The target is a globin domain-containing protein from Bacteroidota.

Target sequence: MTHHQINLIRSSWAKVNEMDVVAVGNLFYNKIFEMAPAARQMFKGSIAEQSRKVFSMLNYVISKLDKLEDIISEVEKLAKRHAGYGVKEEHYTVVGNALLWTLEKGLGEYWNEELKQAWTDCYSTLATAMINAAQPTANAA

Starting binder sequence: MVKAEKKLLKAFREIYRLFKEGKISPEEAMERILKTGAEFYEEFKKRNPNKKEQERFKKTVYFKMAQFMYAIMRSVLLGQ

The predicted pose of the binder on its target:
């Protein structure tokens, strides 16, 4: 991710912060359940409660993108040495598409191709690094 | 190095347990992972390790941070 992309993400996210978090969360989760009905069985709690938690987590993650970039860079360097680099779980593809769809609906006229690319790159980079970090380690327990 | 790594993992597991028990928010759990990882790395450097040992421990800290942050994010996202 470039500094310009981080700025785009932060400025667009500030606009999302002006919205009703439960309404945005309903868009997000209902889209996930539409794309992956089985995800409903994994889901615990109310959408309203989980939307607030996801919103709080995203606020933190976005505020720390520069520090997370350092962690991602180190994970990616190591992952490139392993055969499993670039493997994605199907759930992260669904989540990413639902996220982009929700942002498009929520941001309306402020949504454009440059912003879409920034969010796509951010999500893909974070998800890839996290999946690679979660690959079986001999003794993670 | 192995003793320091085990202490790091123990600290991260405790943070995750508090998060899973609902005693700290996802945001606080993420922040504690970052802060604790940095503290362990700084404390390791005080032992005057050679450059190879220092880089290996830095990698360990970053990988473990990523693993626990992923577990927190997945838990929040899936309501688990």
């Amino acid at each position: 991710m470039t500094h310009h992309q981080i700025n785009l993400i932060r400025s667009s996210w500030a606009k999302v912060n002006e919205m009703d978090v439960v309404a945005v969360g309903n868009l997000f989760y209902n889209k996930i359940f539409e794309m992956a009905p089985a995800a409903r069985q994994m889901f615990k709690g109310s959408i309203a409660e989980q939307s607030r938690k996801v919103f709080s987590m995203l606020n933190y993650v976005i505020s720390k993108l520069d520090k997370l970039e350092d962690i991602i860079s180190e994970v990616e360097k190591l992952a490139k040495r392993h055969a499993g680099y670039g493997v994605k779980e199907e759930h992260y593809t669904v989540v990413g598409n639902a996220l982009l769809w929700t942002l498009e609906k929520g941001l309306g006229e402020y949504w454009n191709e440059e912003l879409k690319q920034a969010w796509t790159d951010c999500y893909s980079t974070l998800a890839t690094a996290m999946i690679n970090a979660a690959q079986p380690t001999a003794n993670a327990a | 190095m192995v003793k320091a790594e085990k202490k790091l993992l123990k600290a991260f597991r405790e943070i995750y347990r508090l998060f899973k028990e609902g005693k700290i928010s996802p945001e606080e759990a993420m922040e504690r992972i970052l802060k604790t990882g940095a503290e362990f790395y700084e404390e390791f450097k005080k032992r005057n390790p050679n450059k190879k040992e220092q880089e290996r421990f830095k990698k360990t800290v970053y990988f473990k941070m990523a693993q626990f942050m992923y577990a927190i994010m997945r838990s929040v996202l899936l309501g688990q």

All structures, and all verdicts on whether a change helped, hurt or preserved binding, came from computation rather than measurement.

## Round 1: Leu77Gln

Leu77Gln, made in the starting binder, was predicted to be severely damaging. Leucine had rested against the target's Phe28 and made a backbone hydrogen bond with its Tyr29. With glutamine, the binder could not be placed reliably, suggesting that this site suits a hydrocarbon better than a polar amide. The starting design remained the incumbent.

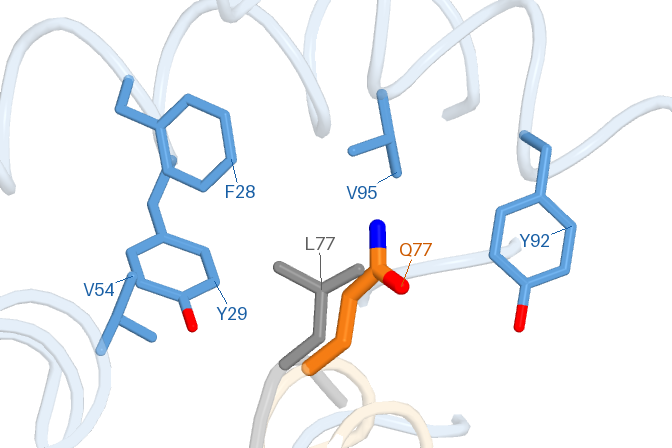
Leu77Gln, overlaid on the earlier pose near target Phe28, Tyr29 and Val95, with the old side chain gray, the new one orange and target residues blue. Each close-up shows one of several predicted models, with close polar atoms joined by dashes; only those that persist from model to model count as bonds in the text.

## Round 2: Arg13Gln/Ser75Asp

Arg13Gln/Ser75Asp was predicted to be neutral and was not kept. Neither position touched the target consistently, before or after. A salt bridge between binder Arg74 and target Glu89 disappeared, so that pairing was apparently dispensable.

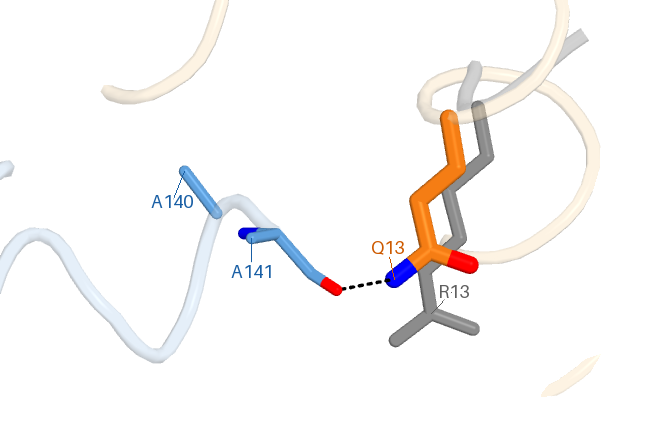
Arg13Gln, shown with target Ala140 and Ala141.

## Round 3: Met73Lys/Gln80Ala

Met73Lys/Gln80Ala was predicted to destabilize the complex greatly, and the incumbent stayed. Met73 had lain against the target's Met57, while Gln80 only grazed its Met42. The variant had no dependable binding arrangement. Putting a charge on a hydrophobic contact was the likelier cause, though the substitutions were not separated.

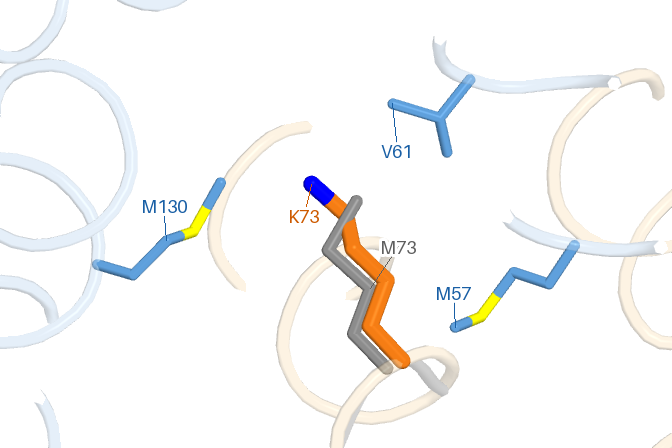
Met73Lys beside target Met57, Val61 and Met130.

## Round 4: Tyr70Ile

Tyr70Ile was predicted to be tolerated, without displacing the incumbent. Tyrosine had contacted the target's Met130 and Ala134; isoleucine kept Met130 and reached Val75, Ala129 and Ala133. The new nonpolar contacts may have been offset by lost hydrogen bonds, from binder Glu27 to target Ser56 and from binder Gln67 to the backbone of target Ala133.

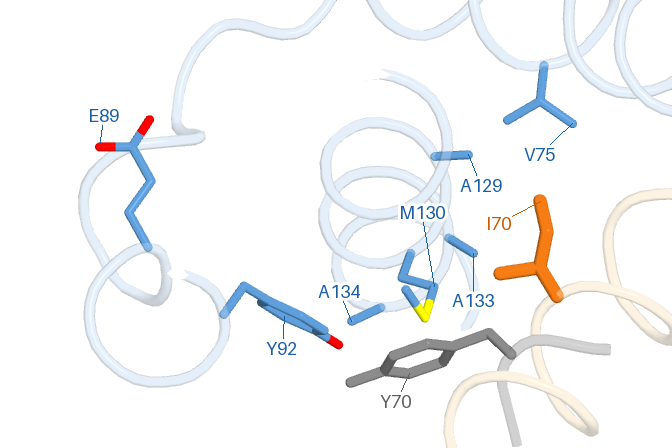
Tyr70Ile among target Val75, Ala129, Met130, Ala133 and Ala134.

## Round 5: Tyr70Leu

With Tyr70Leu, the modelled interaction got stronger, and this variant became the incumbent. Leucine gave up tyrosine's contact with target Ala134 and settled among Ile72, Ala129, Met130 and Ala133 as the binder shifted. Binder Tyr62 gained a hydrogen bond to target Lys67, and binder Lys59 no longer lay near the like-charged target Arg81, although Gln67 lost its hydrogen bond.

Isoleucine is just as large and hydrophobic but had brought no gain, so shape probably mattered: leucine branches farther from the backbone and fits a helix more easily.

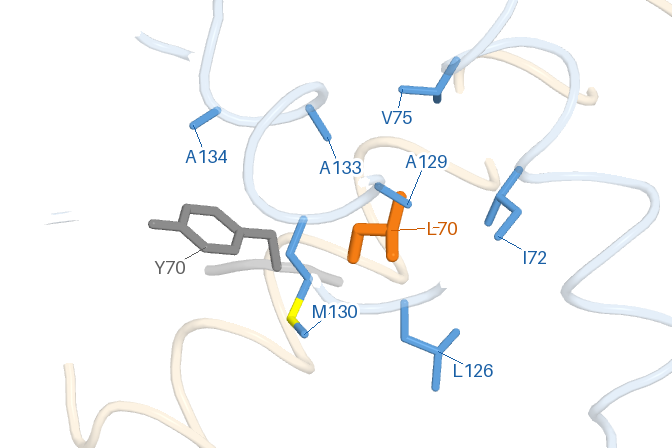
Tyr70Leu among target Ile72, Ala129, Met130 and Ala133.

## Round 6: Leu77Asn

Leu77Asn was predicted to be strongly deleterious and was discarded. In the shifted incumbent, leucine leaned on the target's Val95 and Met130, whereas asparagine merely brushed its His91, Tyr92, Val95 and Tyr123. Binder Met73 also lost target Leu126, and Tyr62 lost its hydrogen bond. As with glutamine, an amide seemed a poor replacement for a hydrophobic anchor.

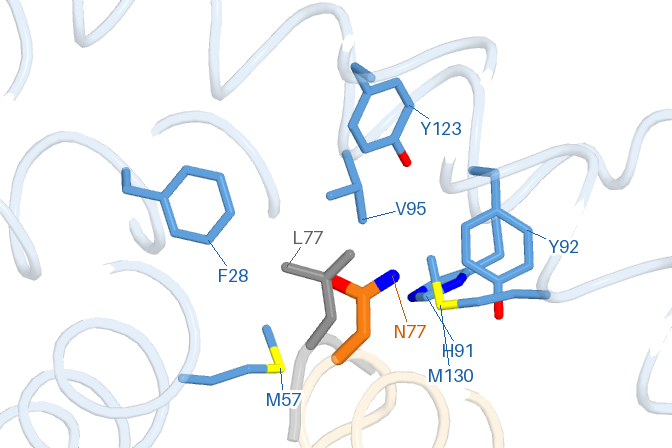
Leu77Asn near target His91, Tyr92, Val95, Tyr123 and Met130.

## Round 7: Gly22Asn/Tyr62Asp

Gly22Asn/Tyr62Asp was predicted to be advantageous and joined Leu70 in the new incumbent. The binder's loop glycine had made no lasting contact, but asparagine hydrogen-bonded to target Lys53, and nearby binder Pro26 came to rest on target Lys53, Ser56 and Met57. Asp62 kept tyrosine's contacts with target Ile71 and Glu74 while losing Asp70 and the bond to Lys67.

The new loop contact offered a plausible explanation, but neither substitution was tested alone, so neither could take the credit.

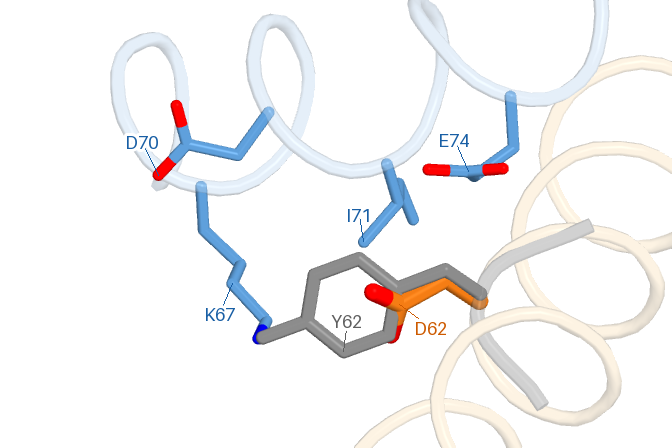
Tyr62Asp beside target Lys67, Asp70, Ile71 and Glu74.

## Round 8: Met30Leu/Asp62Glu

The modelled interaction got weaker with Met30Leu/Asp62Glu, so the incumbent stood. Methionine had spanned the target's Met57, Tyr60 and Val61, and the shorter leucine missed Val61. Glu62 lost aspartate's contact with target Ile71 and brought its negative charge close to target Glu74. Poorer packing, repulsion or both could have been responsible.

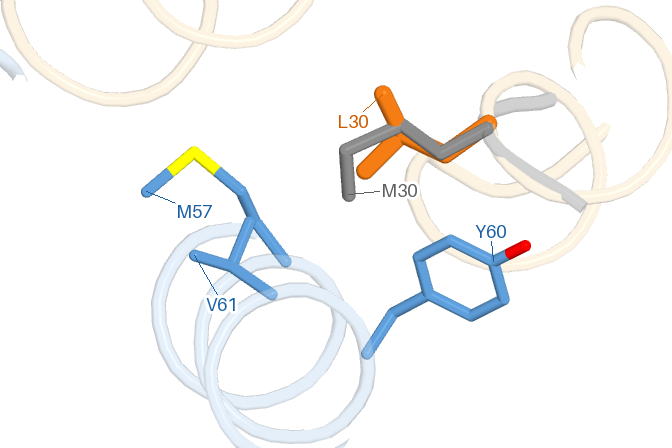
Met30Leu against target Met57, Tyr60 and Val61.

## Round 9: Pro26Leu

Pro26Leu was predicted to be deleterious and was dropped. Proline had touched the target's Lys53, Ser56 and Met57; leucine kept only Met57 and added Tyr60. Neighboring binder Glu27 lost its backbone hydrogen bond to target Ser56 and its packing against Ser56 and Tyr60. Compact proline probably let this end of the binder's second helix sit closer.

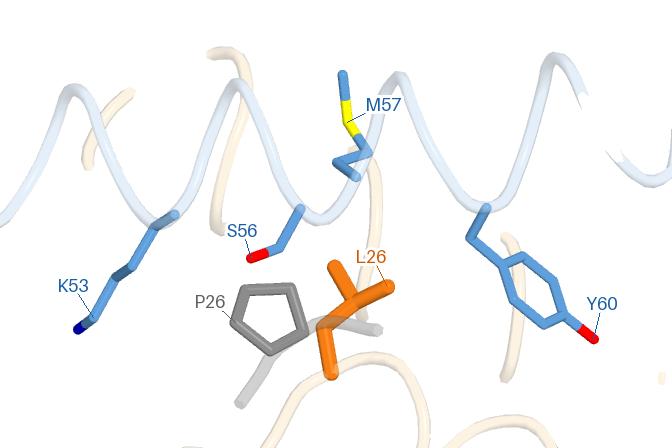
Pro26Leu near target Lys53, Ser56, Met57 and Tyr60.

## Round 10: Leu70Phe/Gln80Asn

Leu70Phe/Gln80Asn was predicted to be highly damaging, leaving the incumbent in place. Phenylalanine kept leucine's partners and added target Val75, but binder Phe63 lost target Glu74 and binder Met69 lost target Leu68. Asn80 gave up only a faint contact with target Met42.

The ring may have crowded its surroundings, consistent with leucine's advantage over tyrosine, although Gln80Asn could have contributed. Touching more residues did not guarantee a better fit.

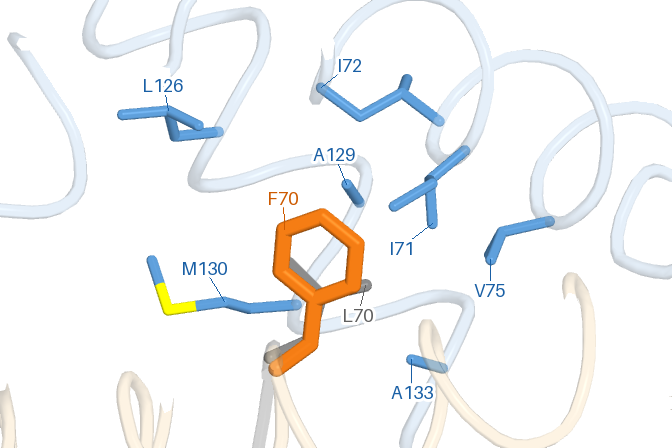
Leu70Phe among target Ile72, Val75, Ala129, Met130 and Ala133.

## Round 11: Pro26Phe

Pro26Phe was predicted to destabilize the complex and was not adopted. Relative to proline, the ring exchanged target Lys53 for Tyr60 while keeping Ser56 and Met57. Binder Glu27 again lost its hold on target Ser56, and binder Met30 lost target Met57. Both larger residues thus disturbed their neighbors, supporting a preference for proline's small, rigid shape.

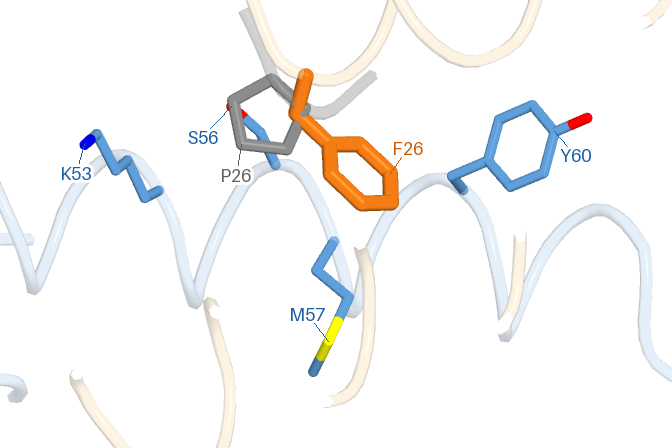
Pro26Phe near target Lys53, Ser56, Met57 and Tyr60.

## Round 12: Glu31Met/Phe63Val

Glu31Met/Phe63Val was predicted to be tolerated but was not carried forward. Methionine still lay against target Tyr60, without glutamate's hydrogen bond. Valine retained phenylalanine's contacts with target Glu74 and Leu78 but not Val75, which binder Ala66 picked up, perhaps in compensation. Neither the hydrogen bond nor the aromatic ring appeared essential.

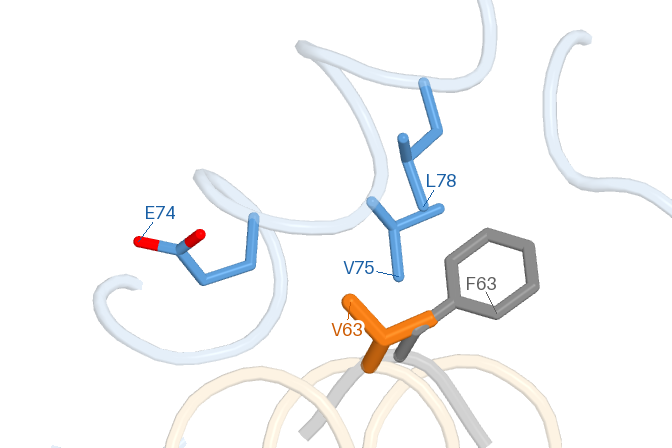
Phe63Val beside target Glu74, Val75 and Leu78.

## Round 13: Phe63Leu/Met73Gly

Phe63Leu/Met73Gly made the modelled interaction much weaker and was set aside. Leu63 kept target Val75 and Leu78 but lost Glu74. Met73 had nestled among the target's Met57, Val61, Leu126 and Met130, whereas glycine only skimmed the methionines.

Glycine leaves a cavity and tends to loosen helices. Since position 63 had accepted valine, Met73Gly was the likelier culprit, though it was not isolated.

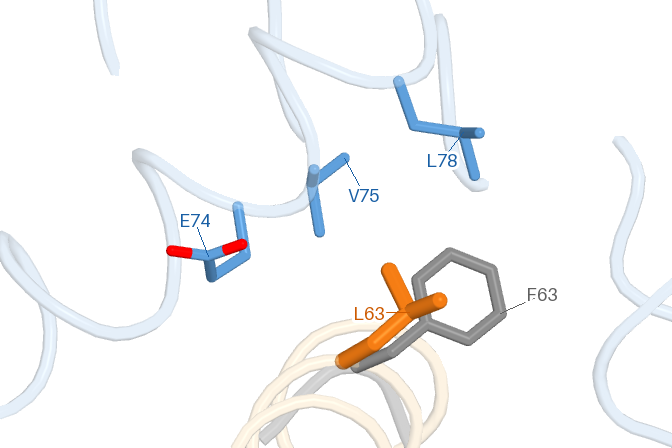
Phe63Leu beside target Glu74, Val75 and Leu78.

## Round 14: Phe63Tyr

Phe63Tyr was predicted to be neutral, and the incumbent kept phenylalanine. Either ring contacted the target's Glu74, Val75 and Leu78. The added hydroxyl gained no hydrogen bond and apparently caused no clash.

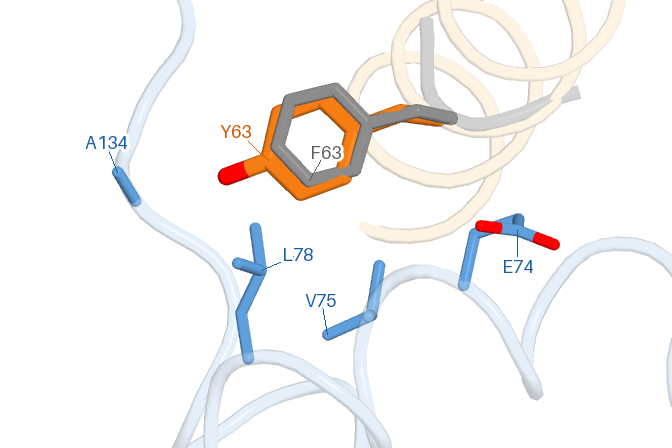
Phe63Tyr with target Glu74, Val75, Leu78 and Ala134.

## Round 15: Asp62Asn/Val76Met

Asp62Asn/Val76Met was predicted to be damaging and was not retained. Asn62 kept target Ile71 but lost Glu74. Met76 preserved valine's contacts with target Lys53, Val54 and Met57 and added a backbone hydrogen bond to Gln50. Binder Pro26 slipped off target Ser56, while Glu27 changed how it bonded to that serine. These mixed changes did not clearly explain the result.

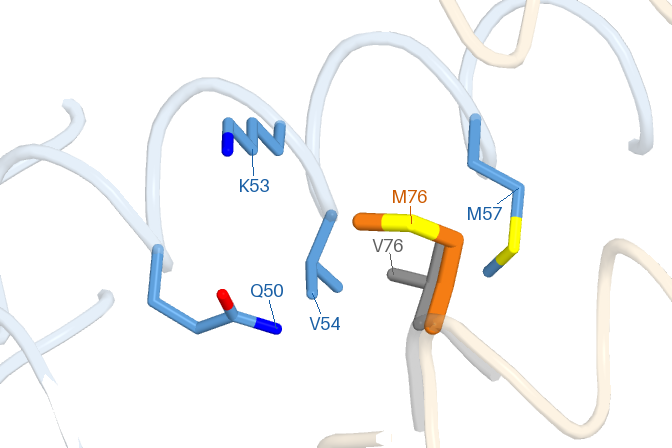
Val76Met near target Gln50, Lys53, Val54 and Met57.

## Round 16: Glu31Tyr/Arg74Gln

Glu31Tyr/Arg74Gln left the modelled interaction essentially unchanged, and the incumbent remained. Tyr31 touched target Tyr60 without glutamate's hydrogen bond. Arg74 had bonded to the backbone of target Met130 and touched Ala134; glutamine instead bonded to target Tyr92 and lay against Met130. One polar contact seemed able to stand in for another.

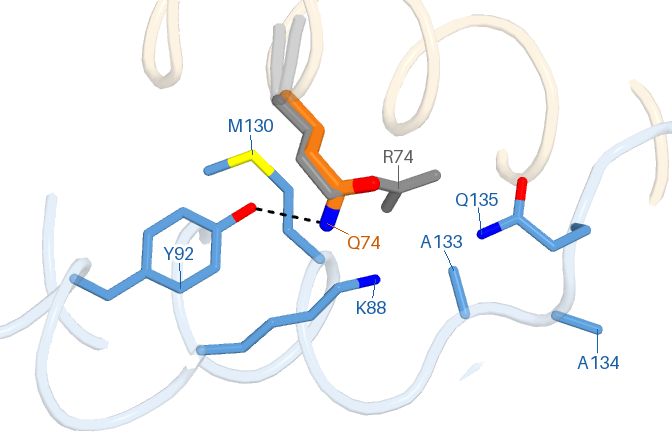
Arg74Gln near target Tyr92, Met130 and Ala134.

## The best design and what the predictions favor

The best design was the incumbent from round 7, carrying Gly22Asn/Tyr62Asp/Tyr70Leu. It was predicted to be far more advantageous than the starting binder, with a confidently modelled interface.

Final binder sequence: MVKAEKKLLKAFREIYRLFKENKISPEEAMERILKTGAEFYEEFKKRNPNKKEQERFKKTVDFKMAQFMLAIMRSVLLGQ

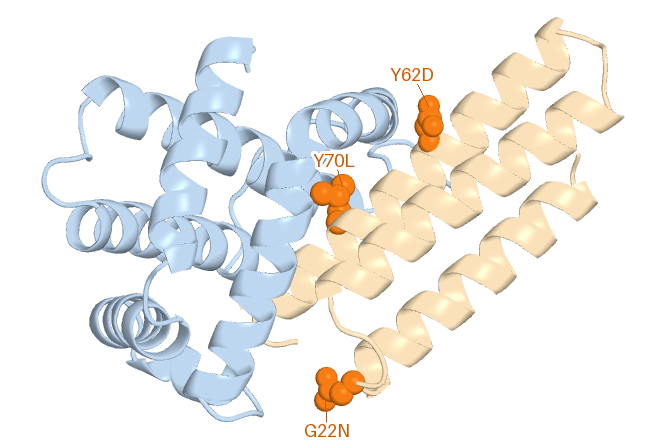
The final complex, with the target pale blue, the binder pale orange and side chains that differ from the start as orange spheres.

The predictions favored a hydrophobic face on the binder's third helix: Leu70 against target Ile72, Ala129, Met130 and Ala133; Met73 among target Met57, Val61, Leu126 and Met130; and Leu77 against target Met57 and Met130. Leucine did better than isoleucine or tyrosine at position 70. On the second helix, they favored compact Pro26 beside target Ser56, with Glu27 and Met30 contacting target Tyr60. Asn22, bonded to target Lys53, and Asp62, beside target Ile71, were supported only as a pair. Binder positions 31, 63 and 74 appeared more permissive.

The predictions argued against polar amides at binder position 77 and bulky residues at 26. Less certainly, because these came in paired substitutions, they disfavored lysine or glycine at 73, phenylalanine at 70, leucine at 30, glutamate or asparagine at 62 and methionine at 76. Above all, they favored side chains that filled the target's hydrophobic patches without displacing their neighbors.